# Designing a minibinder against LptE

The target is LptE from Luteimonas, a lipoprotein that helps deliver lipopolysaccharide to the bacterial outer membrane.

Target sequence: MPGRVPLARPRALGQTSPMKRLPTAFVAACLLLLSACGFQLRDALVLPTGLEEVRVTATDPYSPLAQSLERALVQAGADVVGADDRRRVASLNVLSERWADRPLSIDQFARAQEFTMQYAVVFSLTDANGDVLVPQQVVEMGRDYIAPPQDATGTATERELLTREMQREMTASILRRIDAASRDVRSP

The binder begins as a 65-residue, three-helix design: QSYYYNMLREFFEQFAEQYGGIDPETEQEFERLFEEYKDADDEEAFEKFMSEFYDIKWRWEARNQ

The site lies mostly on target strands spanning L95 to L104, Q118 to V122 and Q137 to E140. It mixes small nonpolar side chains (A120, V122, V138) with charged ones (R98, R102, E140), and the binder meets it with helices 1 and 3. Every structure and outcome here is computed, and none has been confirmed by experiment. Substitutions always refer to the binder, and each mutant is compared with the running best, initially the starting design.

1. Binder M50, on helix 3, rests against target V122. How does M50Q rate as a change to binding? Very harmful, the prediction says. The mutant cannot be placed reliably on the target. Glutamine is about as long as methionine, but its polar amide is probably a poor partner for valine.

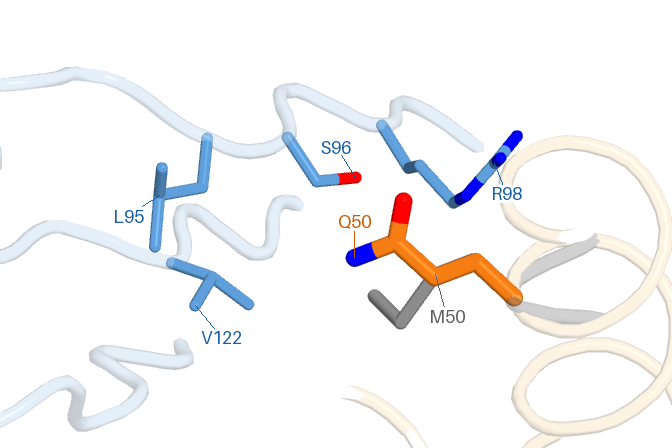
M50Q laid onto the earlier design's pose near target L95, S96, R98 and V122, with the old side chain gray, the new one orange and target residues blue. Dashes in these pictures mark polar contacts in a single prediction; some don't hold up in repeat predictions, and the text doesn't count them.

2. Binder R32, on helix 2, makes no lasting target contact, while M50 meets target V122. What is the net effect of R32E with M50F? A large predicted loss, with no dependable bound structure. One substitution reverses a charge away from the interface and the other adds a ring within it, and this mutant cannot separate their effects.

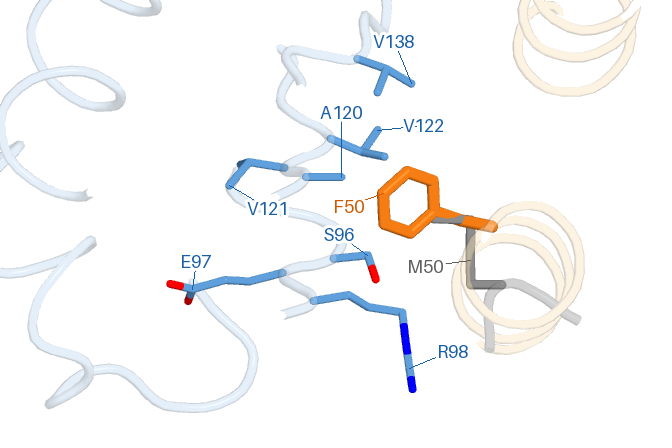
M50F with target S96, E97, R98, A120, V121, V122 and V138.

3. Binder S51 grazes target R98, and binder E61 sits near the like-charged target E140. Does S51G with E61D make a better binder than the running best? No, it is predicted to be poorer, and its placement is uncertain. Glycine may loosen helix 3, while aspartate keeps the negative charge and also suits a helix less well. Either could contribute.

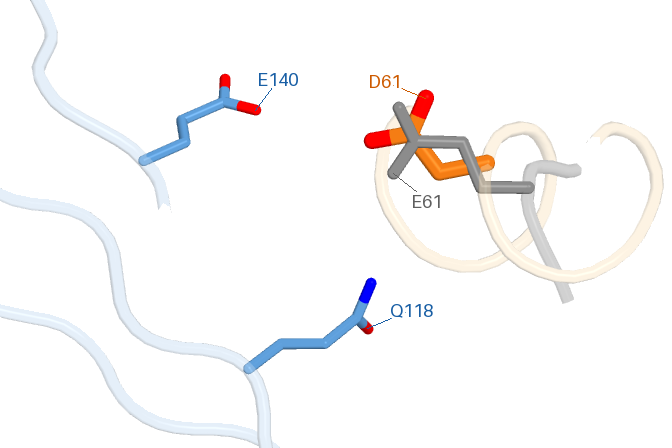
E61D with target Q118 and E140.

4. Binder F46, on helix 3, only brushes target L95. How should we rate F46Y? As very harmful to predicted binding. No clear pose emerges, although the sole addition is a hydroxyl. That group may land somewhere nonpolar, but so light a contact does not explain so large an effect.

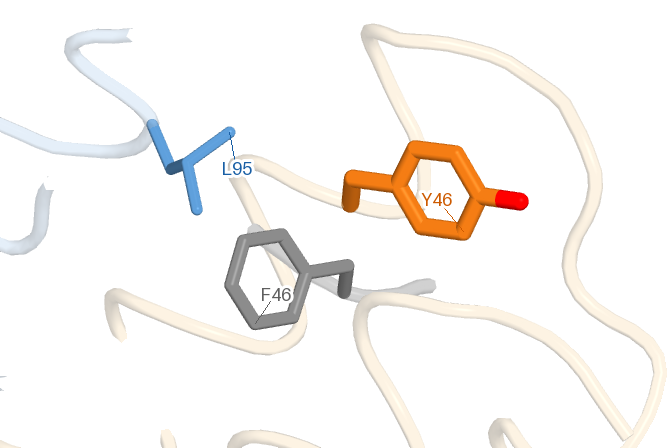
F46Y with target L95.

5. Binder R59 lies close to target R102, another positive charge. What does R59L do to binding overall? It brings a large computed loss and leaves the binding position unresolved. Removing a repulsion might have been expected to help, so the contacts offer no explanation.

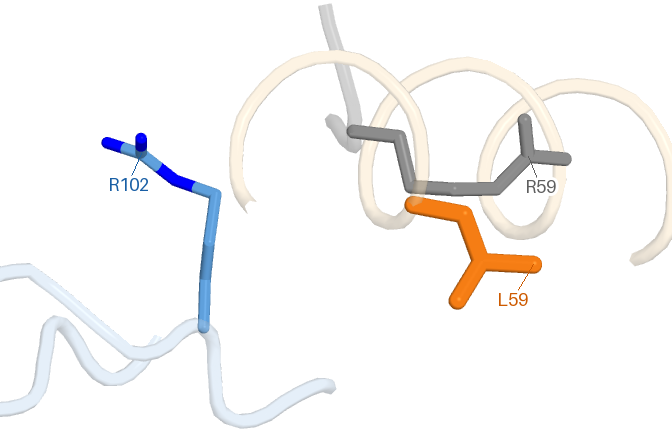
R59L with target R102.

6. Binder Y3, on helix 1, lies against target Q136 and hydrogen-bonds to it, while R59 neighbours target R102. Is the Y3G, R59F mutant an improvement? No, the two designs are predicted to be about on par, so the running best stays. G3 and F59 make only glancing contact with Q136 and R102, respectively. However, binder Y4 now meets Q136, and binder M7 reaches target V122 and Q137, which may make up for the missing tyrosine.

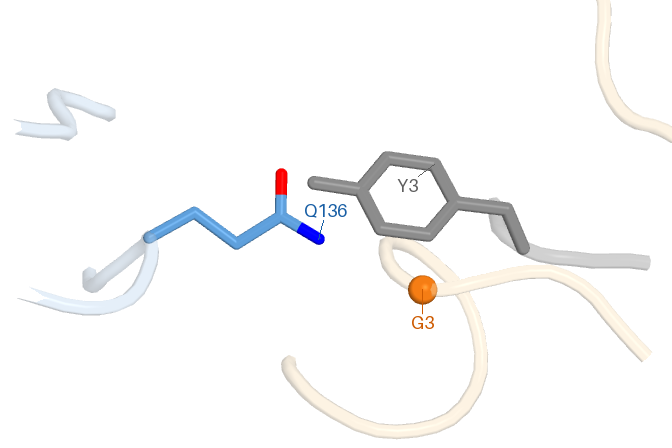
Y3G with target Q136.

7. Binder S51 has just a light contact with target R98. How does S51A rate on its own? Harmful, according to the prediction, and the complex is no longer well defined. Alanine usually favors helices, so a weakened helix is an unlikely cause. Both glycine and alanine lack serine's hydroxyl, which hints that this small polar group is useful beside R98.

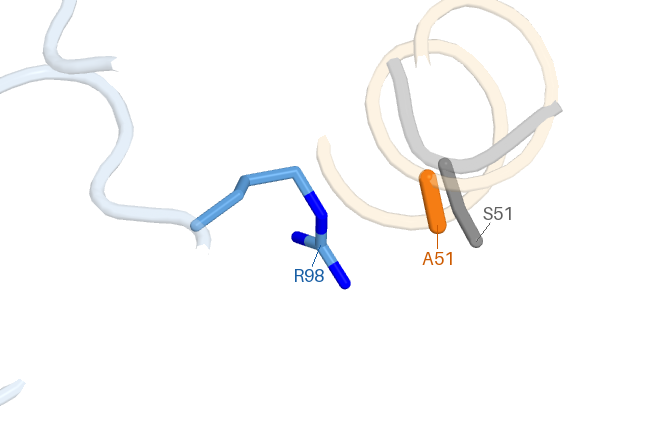
S51A with target R98.

8. Binder Y3 hydrogen-bonds to target Q136, E47 forms a salt bridge and a backbone hydrogen bond with target R98, and K57 pairs with target E140. What is the net result of Y3W, E47D and K57Q? A large loss in predicted binding, with no trustworthy pose. Glutamine cannot keep the K57 salt bridge, aspartate shortens the reach of position 47, and tryptophan adds bulk. The blame cannot be assigned to any one of them.

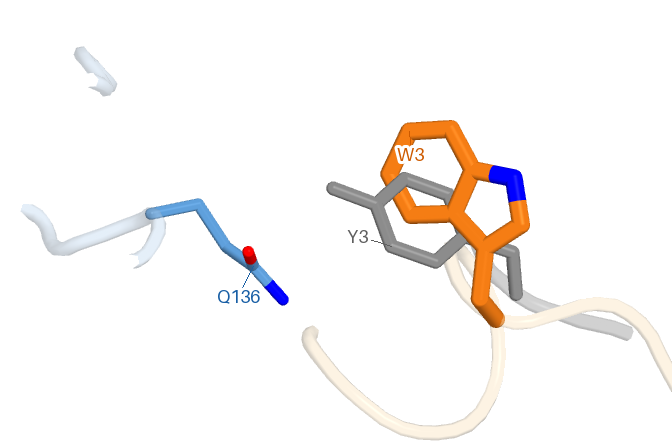
Y3W laid onto the earlier design's pose, with target Q136.

9. Binder F11, on helix 1, presses against target Q137 and V138, while E43, on helix 3, has no regular target partner. Does F11V with E43Q beat the running best? Yes, it is predicted to bind far better and becomes the running best. V11 only skims target V138 and E140, and Q43 hydrogen-bonds to the backbone of target L95. Binder M7 gains contact with V122 and Q137, and Y3 adds a backbone hydrogen bond with Q136.

The smaller valine may let helix 1 settle against the strands, while glutamine's amide can donate a hydrogen bond that glutamate's carboxylate cannot. Neither substitution is tested alone, so the credit belongs to the pair.

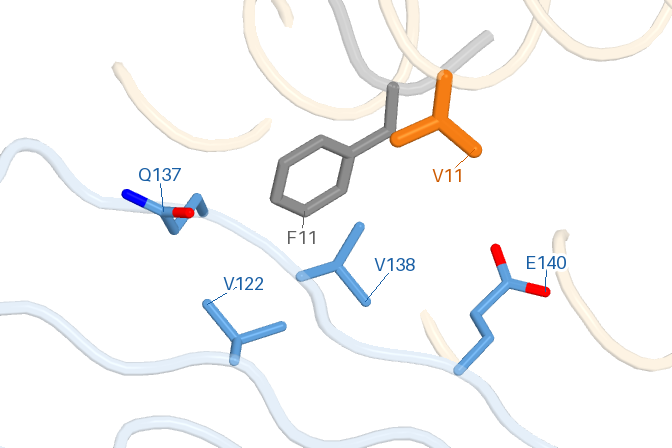
F11V with target V122, Q137, V138 and E140.

10. Binder M50 now lies against target S96 and V122. How does M50F rate in this setting? Beneficial, the prediction says, and it is carried forward. F50 keeps both partners and extends to target R98, A120 and V138. Binder Y4 gains a hydrogen bond to S96 and S51 leans on R98, though Y3 loses its backbone bond with Q136.

A broad ring probably covers this largely nonpolar patch more fully than methionine does. The same substitution appeared in the poorly scoring second mutant, so either R32E was responsible there or F50 needs the setting provided by V11 and Q43.

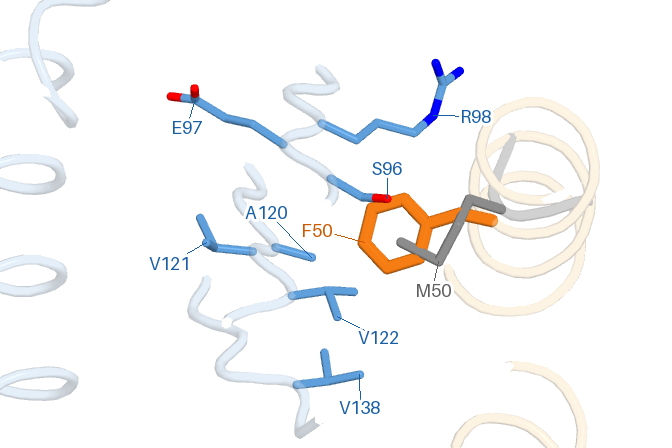
M50F with target S96, E97, R98, A120, V121, V122 and V138.

11. Binder Y4 hydrogen-bonds to target S96, contacts V122 and makes a backbone hydrogen bond with Q136. Binder E47 now hydrogen-bonds to target T59. Where do Y4A and E47I leave binding? At a large predicted loss. A4 retains only a faint contact with Q136, and I47 one with L95. Binder F46 picks up V122, but Q43 loses its bond to the L95 backbone. Neither new side chain can hydrogen-bond, so the pair probably strips away too much of the polar network around the nonpolar patch.

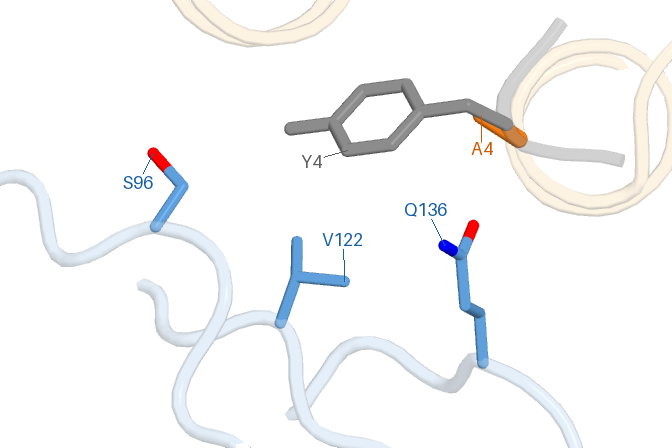
Y4A with target S96, V122 and Q136.

12. Binder Y54 covers target A120, V138 and E140 and hydrogen-bonds to E140. Binder W58 spreads across target R98, A100, Q118, Y119 and A120. Is the Y54R, W58Q mutant the better binder? No, it is predicted to be far poorer, and it finds no convincing position on the target. Arginine could in principle pair with E140, but losing both rings likely removes much of the flat surface that fits against these strands.

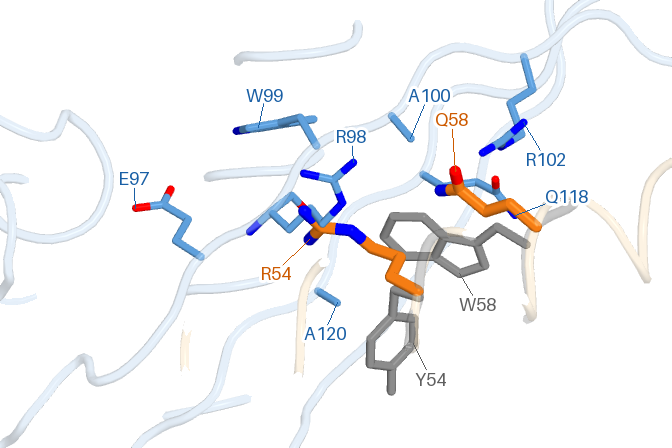
W58Q and Y54R laid onto the earlier design's pose, with target E97, R98, W99, A100, R102, Q118 and A120.

13. Toward the binder's C-terminus, R59 sits near target R102, A62 grazes P103, and Q65 lightly meets L104 and D144. How do R59K, A62V and Q65F rate together? As very harmful in the prediction, with the binding arrangement left in doubt. Lysine preserves the charge, whereas valine is less at home in a helix and phenylalanine adds a large nonpolar group at the tip. Those two are plausible culprits, but neither is isolated.

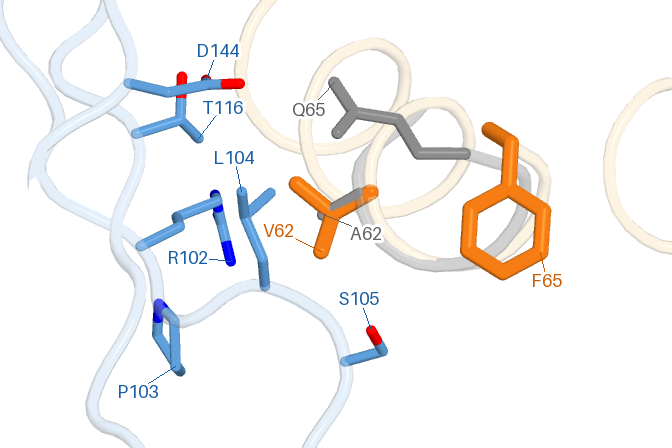
Q65F and A62V laid onto the earlier design's pose, with target R102, P103, L104, S105, T116 and D144.

14. Binder L8 brushes target V138, D41 sits in a loop without a stable target contact, and Q43 hydrogen-bonds to the backbone of target L95. What is the combined effect of L8A, D41E and Q43A? A large computed loss, and the pose becomes unreliable. Alanine cannot make the side-chain hydrogen bond of Q43, which is one likely reason. Trimming L8 might also weaken the packing of helix 1.

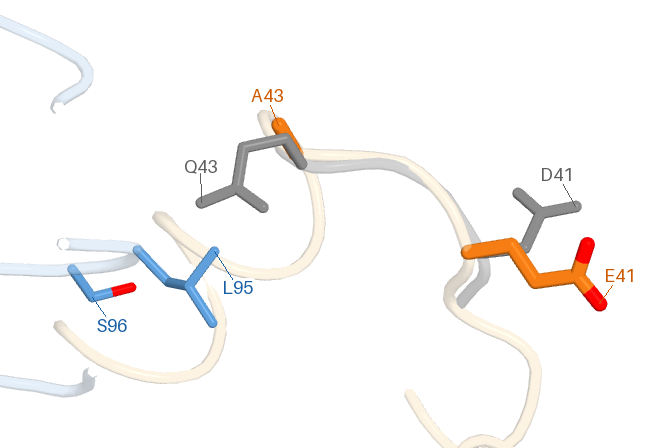
Q43A and D41E laid onto the earlier design's pose, with target L95 and S96.

15. Binder E10 has no consistent target contact, E47 hydrogen-bonds to target T59, and R59 lies near target R102. Do E10K, E47D and R59K improve on the running best? Yes, this mutant is predicted to bind better, and all three substitutions are kept. D47 now hydrogen-bonds to target S96, as does Q43, while binder S51 loses a hydrogen bond to R98. K59 only skirts R102, and K10 makes no steady contact.

The shorter aspartate may fit better beside S96, and lysine may ease the repulsion from R102. Both also appeared in mutants predicted to be far worse, so the gain can be assigned only to this combination.

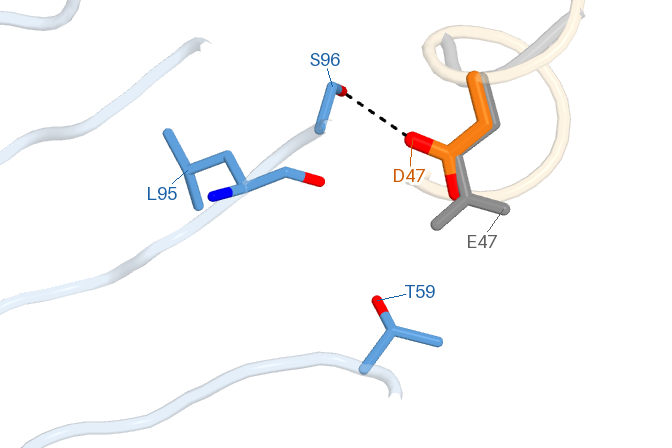
E47D with target T59, L95 and S96.

16. Binder M7 nestles against target V122, Q136, Q137 and V138, while Q1 and F30 have no lasting target contacts. How do Q1P, M7P and F30Y rate? Very harmful to predicted binding. The binder shifts, and P7 keeps Q136 to V138 but misses V122. Binder Y4 loses S96 and V122, and Y3 loses P135. New contacts from Q43 to target T59, and from F46 to L95 and S96, evidently do not compensate. P1 and Y30 stay off the interface, so proline distorting helix 1 at position 7 is the likeliest cause, though it is not tested alone.

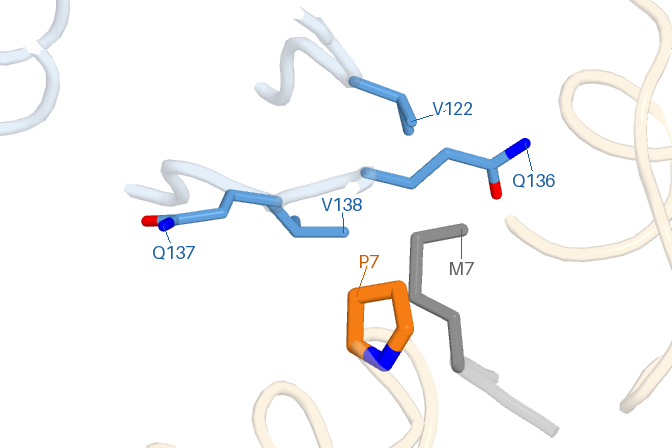
M7P with target V122, Q136, Q137 and V138.

The best design overall is mutant 15, which carries E10K, F11V, E43Q, E47D, M50F and R59K. It has a confidently modelled interface and is predicted to bind far better than the starting design.

Final sequence: QSYYYNMLRKVFEQFAEQYGGIDPETEQEFERLFEEYKDADDQEAFDKFFSEFYDIKWKWEARNQ

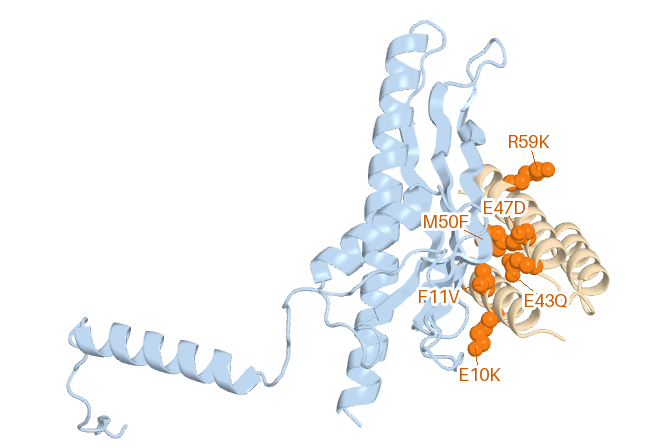
The whole final complex, with the target pale blue, the binder pale orange and side chains that differ from the start shown as orange spheres.

For this target, the predictions favor a row of aromatic side chains on helix 3. Binder F50 covers the patch around target A120, V122 and V138, Y54 reaches E140 with a hydrogen bond, and W58 lies across R98, A100 and Q118 to A120. On helix 1, they favor Y4 against target S96 and V122, M7 against V122 and Q136 to V138, and a compact valine at position 11, which arrives together with Q43.

Around that core, the favored side chains are polar. Binder Q43 and D47 hydrogen-bond to the target's L95 and S96 stretch, and S51 sits beside R98. Binder D55 forms salt bridges with target R98 and R102, and K57 forms one with E140.

The predictions argue against glutamine at binder position 50, tyrosine at 46, alanine at 51 and leucine at 59. With less certainty, since these come in combinations, they also disfavor losing the rings at 4, 54 and 58, removing the hydrogen-bonding groups at 43 and 47, and putting proline inside helix 1.